# Shaping a nanobody interface against a bacterial regulator

The starting design is a 126-residue nanobody that rests its CDR3 loop against the helices of its target, an HTH-type transcriptional regulator MT1864/Rv1816-like C-terminal domain-containing protein from Actinomycetota. Every structure and binding outcome here is predicted, and nothing is measured.

Target sequence: MGDDAVRAMGGAWRAMVAEHPGLYAATDRYPCSSDAELEDAVERVVQMLGQALAGYGLADDERIHAARTLRSAFHGFAHLEAGDGHPFALDLDDSFDRMVVLLCAGIRQMATVSA

Starting nanobody: QVQLVESGGALVQPGGSLRLSCAASGFGGRPYIARWYRQAPGKEREWVAAISADGSSTTYEDSVKGRFTISRDDARNTVYLQMNSLKPEDTAVYYCAAHPDDDDDDDILARLLSHWGQGTQVTVSS

Computed backbone of the complex, before any changes:
Amino acid sequence: MGDDAVRAMGGAWRAMVAEHPGLYAATDRYPCSSDAELEDAVERVVQMLGQALAGYGLADDERIHAARTLRSAFHGFAHLEAGDGHPFALDLDDSFDRMVVLLCAGIRQMATVSA
Amino acid sequence: QVQLVESGGALVQPGGSLRLSCAASGFGGRPYIARWYRQAPGKEREWVAAISADGSSTTYEDSVKGRFTISRDDARNTVYLQMNSLKPEDTAVYYCAAHPDDDDDDDILARLLSHWGQGTQVTVSS
Repeated sequence: MGDDAVRAMGGAWRAMVAEHPGLYAATDRYPCSSDAELEDAVERVVQMLGQALAGYGLADDERIHAARTLRSAFHGFAHLEAGDGHPFALDLDDSFDRMVVLLCAGIRQMATVSA
Repeated sequence: QVQLVESGGALVQPGGSLRLSCAASGFGGRPYIARWYRQAPGKEREWVAAISADGSSTTYEDSVKGRFTISRDDARNTVYLQMNSLKPEDTAVYYCAAHPDDDDDDDILARLLSHWGQGTQVTVSS
């Protein structure tokens, strides 16, 4: 359900940052843009977040909070990964998997509490 | 309750023109950002054009630049997509989407709260 979508989004996020770090970084400070390439990149980020959250039944405000959480977590992980920020000798894919589990459990709790 | 209703979809020949309308209601005079999307059979929905709440900024996907024009008439609460020089690859269901544009909030995540219309079919065929 939604957990599988969150995992897939996280994987796509890691790939996007690895392949297009400059374009991705520009989406961090998007208040307004007439740049079509930047608009398209922002749309991809928003679409991934929306697809990942669609199955959790969150109210609008909670959906924004969850989207901020997912964006911040995947941004931080992928950014550190691209800049060699995870040098400790543990399997980074295992750490990623555990982050997904934590995030999904938290999002489920947000939906349960608001119900 | 915000509602968006698209209209104007039709069958047209290649090279033809068509004007789509998106009638918006329920924003209560609040400014909103509007976008057109399209979805061709078997493809993902894609962004086509965007217009700012005051109409001063427009942006277009590369394949429609110079052929399509987004505009708005706030007195009628309607957003338009003028489509010229239509090609078979423009065949799709076209969707209007809009979200409020609060004066102090340009958060990209506001797009997650977009309202969507039902879609209108555009077919370009000889």

Numbering runs sequentially along each chain, without an antibody scheme. In CDR3, Ile108, Leu109, Leu112 and Leu113 cover a surface that includes target Val42, Val46, Ile64 and Ala67, while Asp107 and Arg111 form salt bridges. Framework residues Tyr37 and Trp47, with Thr59 of CDR2, meet the target helix bearing Ala36, Glu39 and Glu43.

## Round 1: Positions 108 and 111

Binder Ile108 touches target Tyr30, Val42, Val46 and Arg71, and binder Arg111 pairs with target Glu39 and Glu43. What comes of changing isoleucine 108 to phenylalanine and arginine 111 to isoleucine?

Computed binding holds level, so the start remains the running best. The ring adds target Thr27 and Val45, while Ile111 keeps only target Val46. A new salt bridge from binder Arg35 to target Glu43 may help offset those lost.

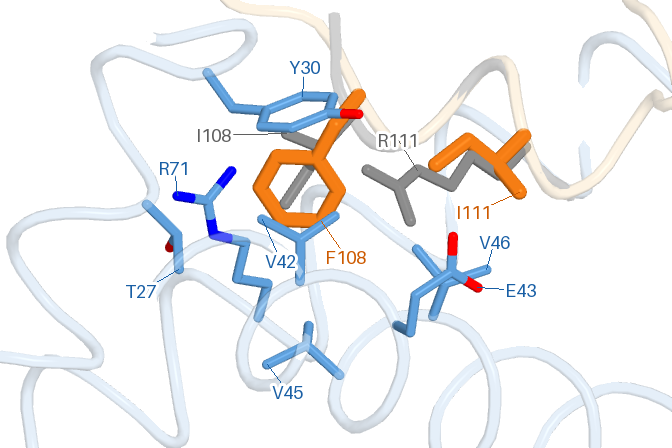
Isoleucine 108 to phenylalanine and arginine 111 to isoleucine, with old side chains gray, new ones orange, and target residues including Val42, Glu43 and Val46 blue. The close-ups each come from a single predicted structure, whose polar contacts are dashed; a bond that most other predictions lack is treated as absent in the text.

## Round 2: Position 113

Binder Leu113 lies against target Asp60 and Ile64. How does a polar substitution, leucine 113 to asparagine, fare?

It is predicted to be tolerated, but is not kept. A hydrogen bond to target Arg63 seems to compensate for the lost packing.

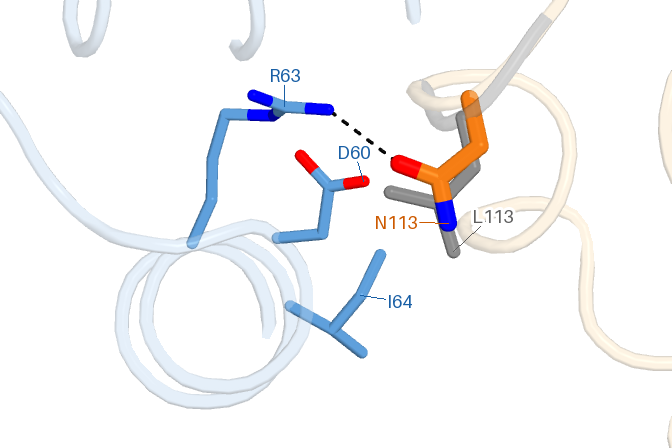
Leucine 113 to asparagine, beside target Asp60, Arg63 and Ile64.

## Round 3: Positions 108 and 109

Binder Ile108 sits on the target's valines, and its neighbor Leu109 on target Ala67 and Arg68. What if we change both isoleucine 108 and leucine 109 to phenylalanine?

Computed binding goes down, and the nanobody has no reliable placement. Two adjacent rings may crowd the interface, though there are no contacts to confirm it.

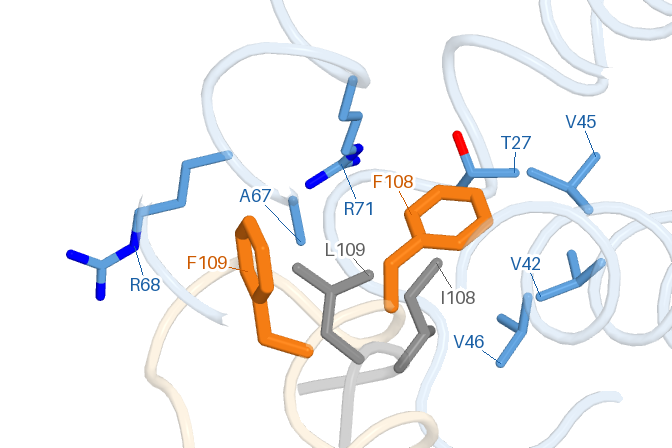
Isoleucine 108 and leucine 109 to phenylalanine, near target Val42, Val46, Ala67 and Arg68.

## Round 4: Position 111

Besides its salt bridges, binder Arg111 hydrogen-bonds to target Tyr30 and leans on target Val42 and Val46. Does arginine 111 to histidine make a difference?

The prediction hardly moves, and the running best stands. Histidine hydrogen-bonds to target Glu43 and touches Val46, apparently preserving enough of arginine's polar and packing roles.

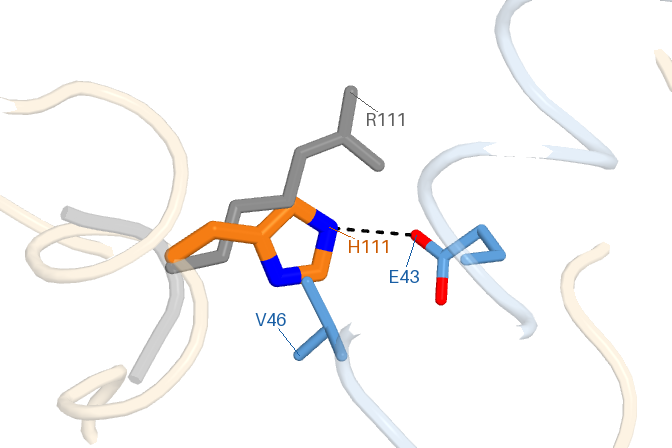
Arginine 111 to histidine by target Glu43 and Val46, with the old binder overlaid on the new pose.

## Round 5: Positions 107 and 113

Binder Asp107 pairs with target Arg68, and binder Leu113 covers target Ile64. What follows from aspartate 107 to asparagine with leucine 113 to glycine?

The pair is predicted to be tolerated, and neither is kept. Asn107 meets target Tyr30 and Pro31, hydrogen-bonding to the tyrosine's backbone, while Gly113 only grazes target Ile64. Gains and losses may cancel.

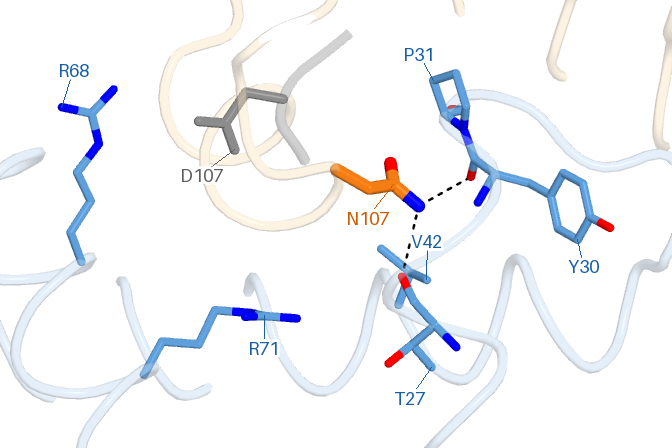
Aspartate 107 to asparagine, among target Tyr30, Pro31 and Arg68.

## Round 6: Positions 108 and 111

Binder Ile108 and Arg111 both contact target Val42 and Val46. What about isoleucine 108 to aspartate with arginine 111 to tyrosine?

Computed binding goes down sharply, leaving no trustworthy pose. Burying a carboxylate against valines is probably costly, but the tyrosine may share the blame.

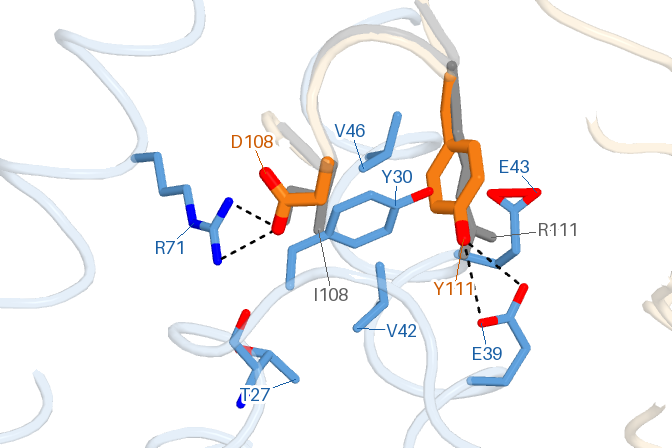
Isoleucine 108 to aspartate and arginine 111 to tyrosine, near target Glu39, Val42, Glu43 and Val46.

## Round 7: Position 111

Binder Arg111 bridges target Glu39 and Glu43. What does arginine 111 to tyrosine do alone?

This is predicted to be damaging, though less than the previous pair, suggesting that Asp108 adds its own harm. The pose is uncertain. Since histidine is tolerated, tyrosine's bulk is a likelier cause than lost charge.

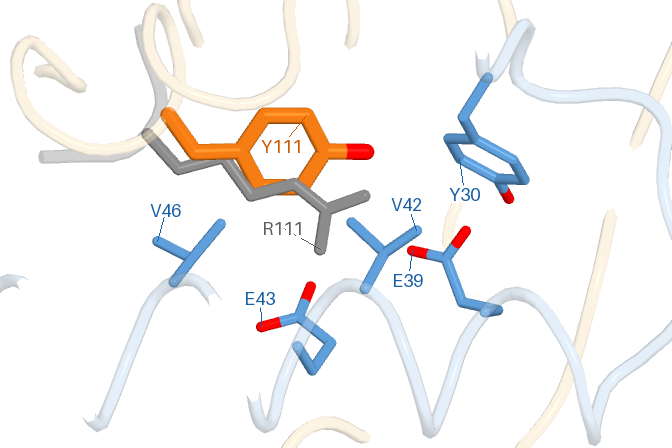
Arginine 111 to tyrosine, beside target Tyr30, Glu39 and Glu43.

## Round 8: Position 111

Facing those same target glutamates, how does arginine 111 to isoleucine fare by itself?

Computed binding is essentially unchanged, so arginine stays. Isoleucine touches target Val46, and binder Arg35 again pairs with target Glu43, plausibly standing in for the missing charge.

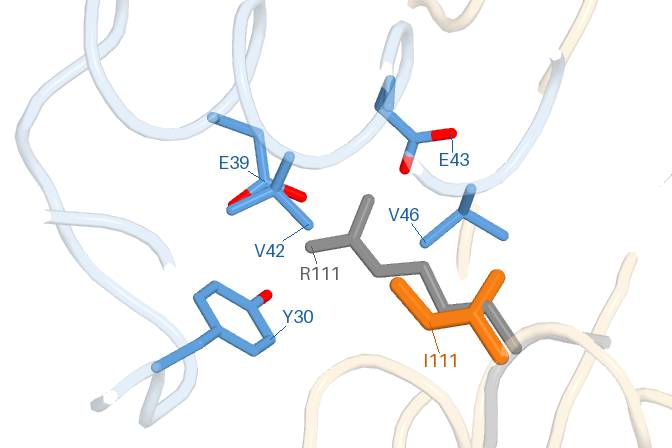
Arginine 111 to isoleucine, near target Glu39, Glu43 and Val46.

## Round 9: Positions 59 and 109

Binder Thr59 rests on target Ala36 and Glu39, and binder Leu109 on target Ala67 and Arg68. What happens with threonine 59 to lysine and leucine 109 to phenylalanine?

Together they are predicted to be damaging, and no dependable pose emerges. Phe109 also features in round 3, which makes it a suspect without isolating it.

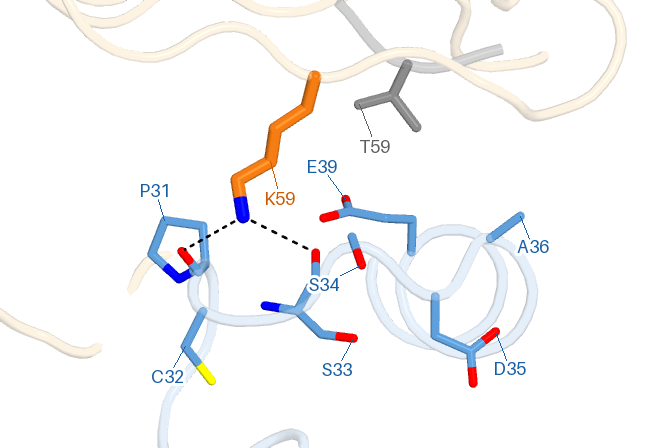
Threonine 59 to lysine, by target Ser34, Ala36 and Glu39.

## Round 10: Positions 113 and 114

Binder Leu113 touches target Asp60 and Ile64, whereas binder Ser114 has no lasting contact. Does leucine 113 to asparagine with serine 114 to aspartate shift anything?

Computed binding stays about even, and the running best is unchanged. Asn113 touches target Asp60 and hydrogen-bonds to Arg63. Asp114 finds no steady partner, which may be why this resembles round 2.

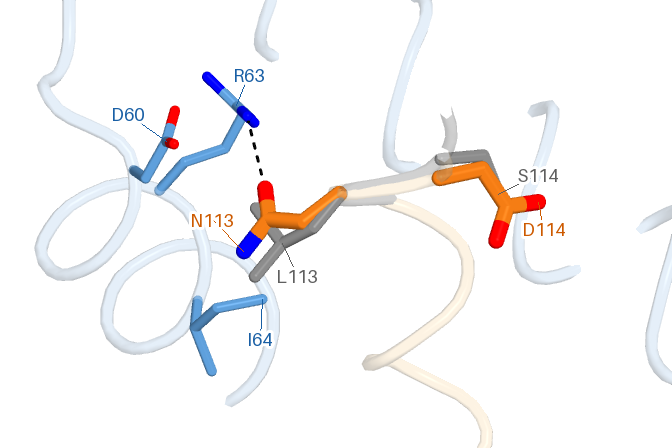
Leucine 113 to asparagine and serine 114 to aspartate, with target Asp60, Arg63 and Ile64.

## Round 11: Position 59

With binder Thr59 lying against target Ala36 and Glu39, what does threonine 59 to histidine bring?

Histidine is predicted to be tolerated, but is not adopted. It meets target Ser33 and Ser34, hydrogen-bonding to the former's backbone, in what looks like an even trade of helix contacts for loop contacts.

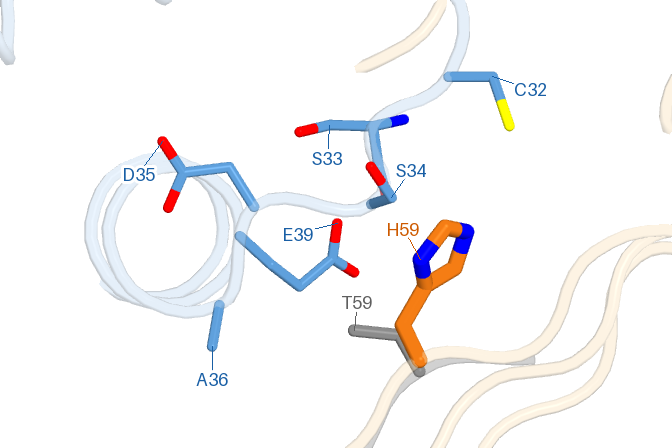
Threonine 59 to histidine, near target Ser33, Ser34, Ala36 and Glu39.

## Round 12: Positions 107 and 114

Binder Asp107 holds its salt bridge to target Arg68, and binder Ser114 remains unengaged. What results from aspartate 107 to tryptophan with serine 114 to glutamine?

Computed binding goes up, and both substitutions enter the running best. Trp107 lies against target Tyr30 and Pro31, and binder Ile33 and Arg35 also reach that proline. Gln114 has no steady contact, so ring packing by tryptophan is the likelier explanation, although neither substitution is tested alone.

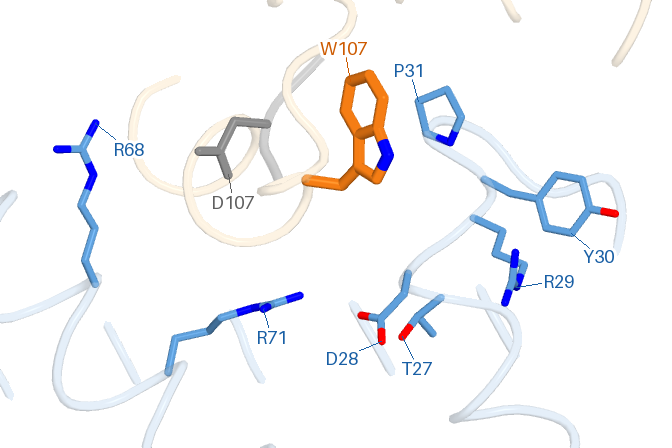
Aspartate 107 to tryptophan, among target Tyr30, Pro31 and Arg68.

## Round 13: Positions 35 and 59

Binder Arg35, in CDR1, now hydrogen-bonds to the backbone of target Pro31 and pairs with target Glu39. Binder Thr59 contacts target Ser33 through Ala36, plus Glu39. What of arginine 35 to tyrosine with threonine 59 to lysine?

The combination is predicted to be severely damaging, with no reliable placement. Losing arginine's polar links could matter, as could fitting a long lysine against the loop, but the two cannot be separated.

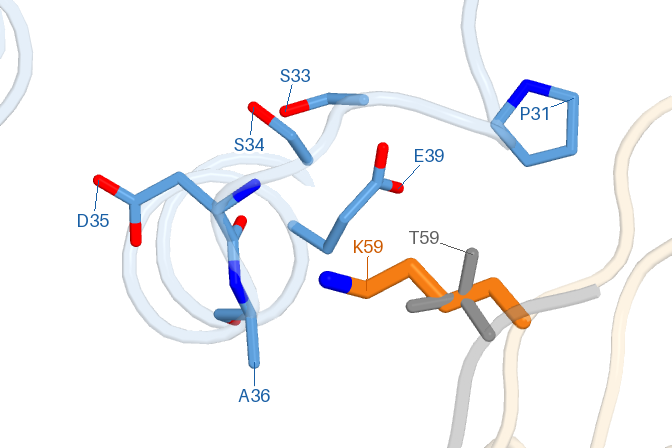
Threonine 59 to lysine, beside target Pro31, Ser33 and Glu39.

## Round 14: Position 113

In the running best, binder Leu113 touches only target Ile64. How does leucine 113 to phenylalanine compare?

It is predicted to be advantageous and is carried forward. The ring spans target Arg63, Ile64 and Ala67. Earlier, smaller residues here cost little, so leucine perhaps underuses a helix surface that phenylalanine covers more fully.

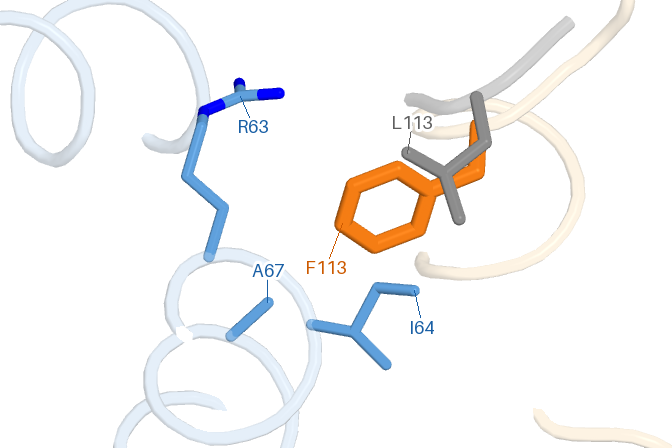
Leucine 113 to phenylalanine, against target Arg63, Ile64 and Ala67.

## Round 15: Positions 111 and 112

Binder Arg111 still bridges the target glutamates, and binder Leu112 sits on target Val46 and Leu49. What happens with arginine 111 to histidine and leucine 112 to arginine?

Computed binding goes down. His111 contacts target Glu43 and Val46, as in round 4. Arg112 keeps leucine's partners and adds target Gly50, but brings its positive charge near target Arg63. Repulsion is a plausible cause, given that histidine alone is tolerated in the starting design.

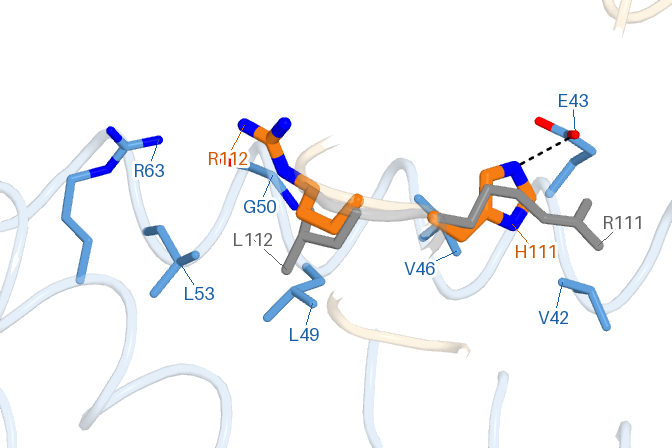
Arginine 111 to histidine and leucine 112 to arginine, near target Glu43, Val46, Leu49 and Arg63.

## Round 16: Position 33

Binder Ile33, in CDR1, nestles against target Pro31 and Cys32. What does isoleucine 33 to arginine do?

Arginine is predicted to be damaging. It touches target Tyr30 and hydrogen-bonds to the backbone of target Arg29, but binder Arg35 loses its bond to target Pro31, and binder Ser52 leaves target Cys32. The longer side chain seems to unsettle its neighbors' fit.

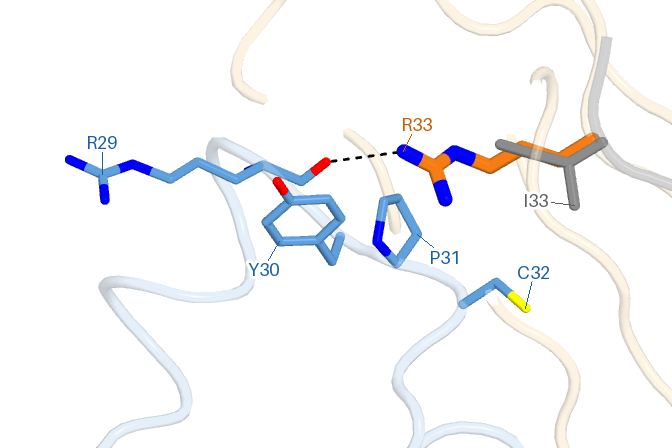
Isoleucine 33 to arginine, along target Arg29 through Cys32.

## Round 17: Positions 50 and 59

In CDR2, binder Ala50 just brushes target Cys32 and Glu39. Binder Thr59 hydrogen-bonds to the backbone of target Ser33 and touches target Ser34, Ala36 and Glu39. What comes of alanine 50 to glycine with threonine 59 to proline?

Computed binding goes up, making this the running best. Pro59 fits against target Cys32, Ser33, Ser34 and Glu39, binder Ser57 joins in on that loop, and Gly50 only skims it. Proline's rigidity and the room left by glycine may allow a closer fit, but neither can claim sole credit.

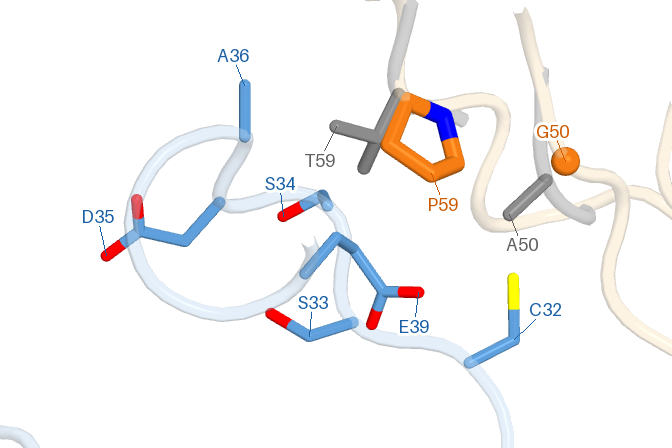
Alanine 50 to glycine and threonine 59 to proline, by target Cys32, Ser33, Ser34 and Glu39.

## Round 18: Position 108

Binder Ile108 now touches target Thr27, Asp28, Val45 and Arg71. How does isoleucine 108 to phenylalanine fare alone?

Computed binding goes down, so isoleucine stays. The ring reaches target Trp13, Val42, Val45, Val46, Leu49 and Arg71, yet binder Ser57 and Pro59 each lose a contact with the target loop. Tolerated in round 1's different setting, its bulk may here shift the nanobody out of a good fit.

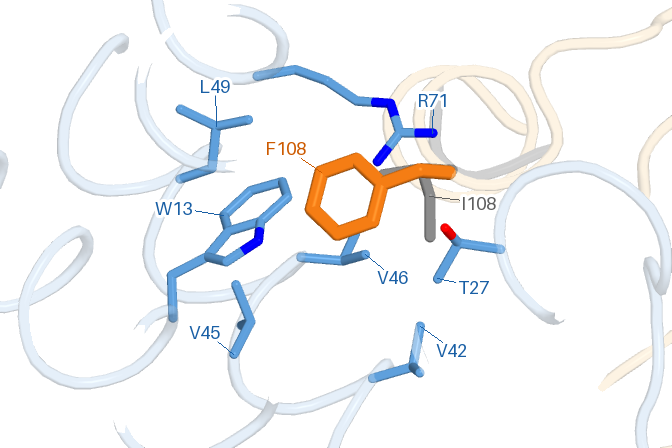
Isoleucine 108 to phenylalanine, among target Trp13, Val45, Leu49 and Arg71.

## What this target wants

The best design overall comes from round 17, with a confidently modelled interface and computed binding far above the start. It carries Gly50, Pro59, Trp107, Phe113 and Gln114.

Final nanobody: QVQLVESGGALVQPGGSLRLSCAASGFGGRPYIARWYRQAPGKEREWVAGISADGSSTPYEDSVKGRFTISRDDARNTVYLQMNSLKPEDTAVYYCAAHPDDDDDDWILARLFQHWGQGTQVTVSS

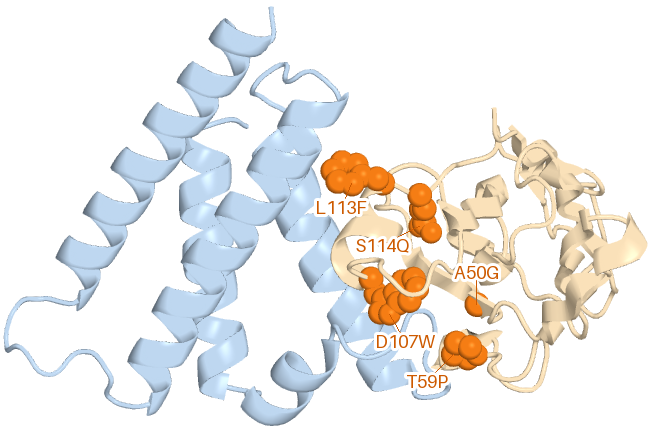
The final complex, with the target pale blue, the binder pale orange and side chains that differ from the start as orange spheres.

The predictions favor a binder that covers two neighboring surfaces. On the target loop from Tyr30 to Ser34, they favor close packing by an aromatic ring at binder position 107, isoleucine at 33, and proline at 59 alongside glycine at 50, with binder Arg35 supplying a hydrogen bond to the loop's backbone.

On the target helices, they favor aliphatic side chains at binder positions 108, 109 and 112 and an aromatic one at 113. Binder Tyr37, Trp47 and Arg111 meet the acidic patch at target Glu39 and Glu43, although histidine or isoleucine can replace that arginine in the starting design. Binder Asp106 adds a salt bridge to target Arg71.

The predictions disfavor arginine at binder position 33, tyrosine at 111 and, in the final setting, phenylalanine at 108. Judging only from paired substitutions, they also discourage aspartate at 108, arginine at 112, phenylalanine at 109, lysine at 59 and tyrosine at 35. Extra local contacts appear worthwhile only when the rest of the interface stays well seated.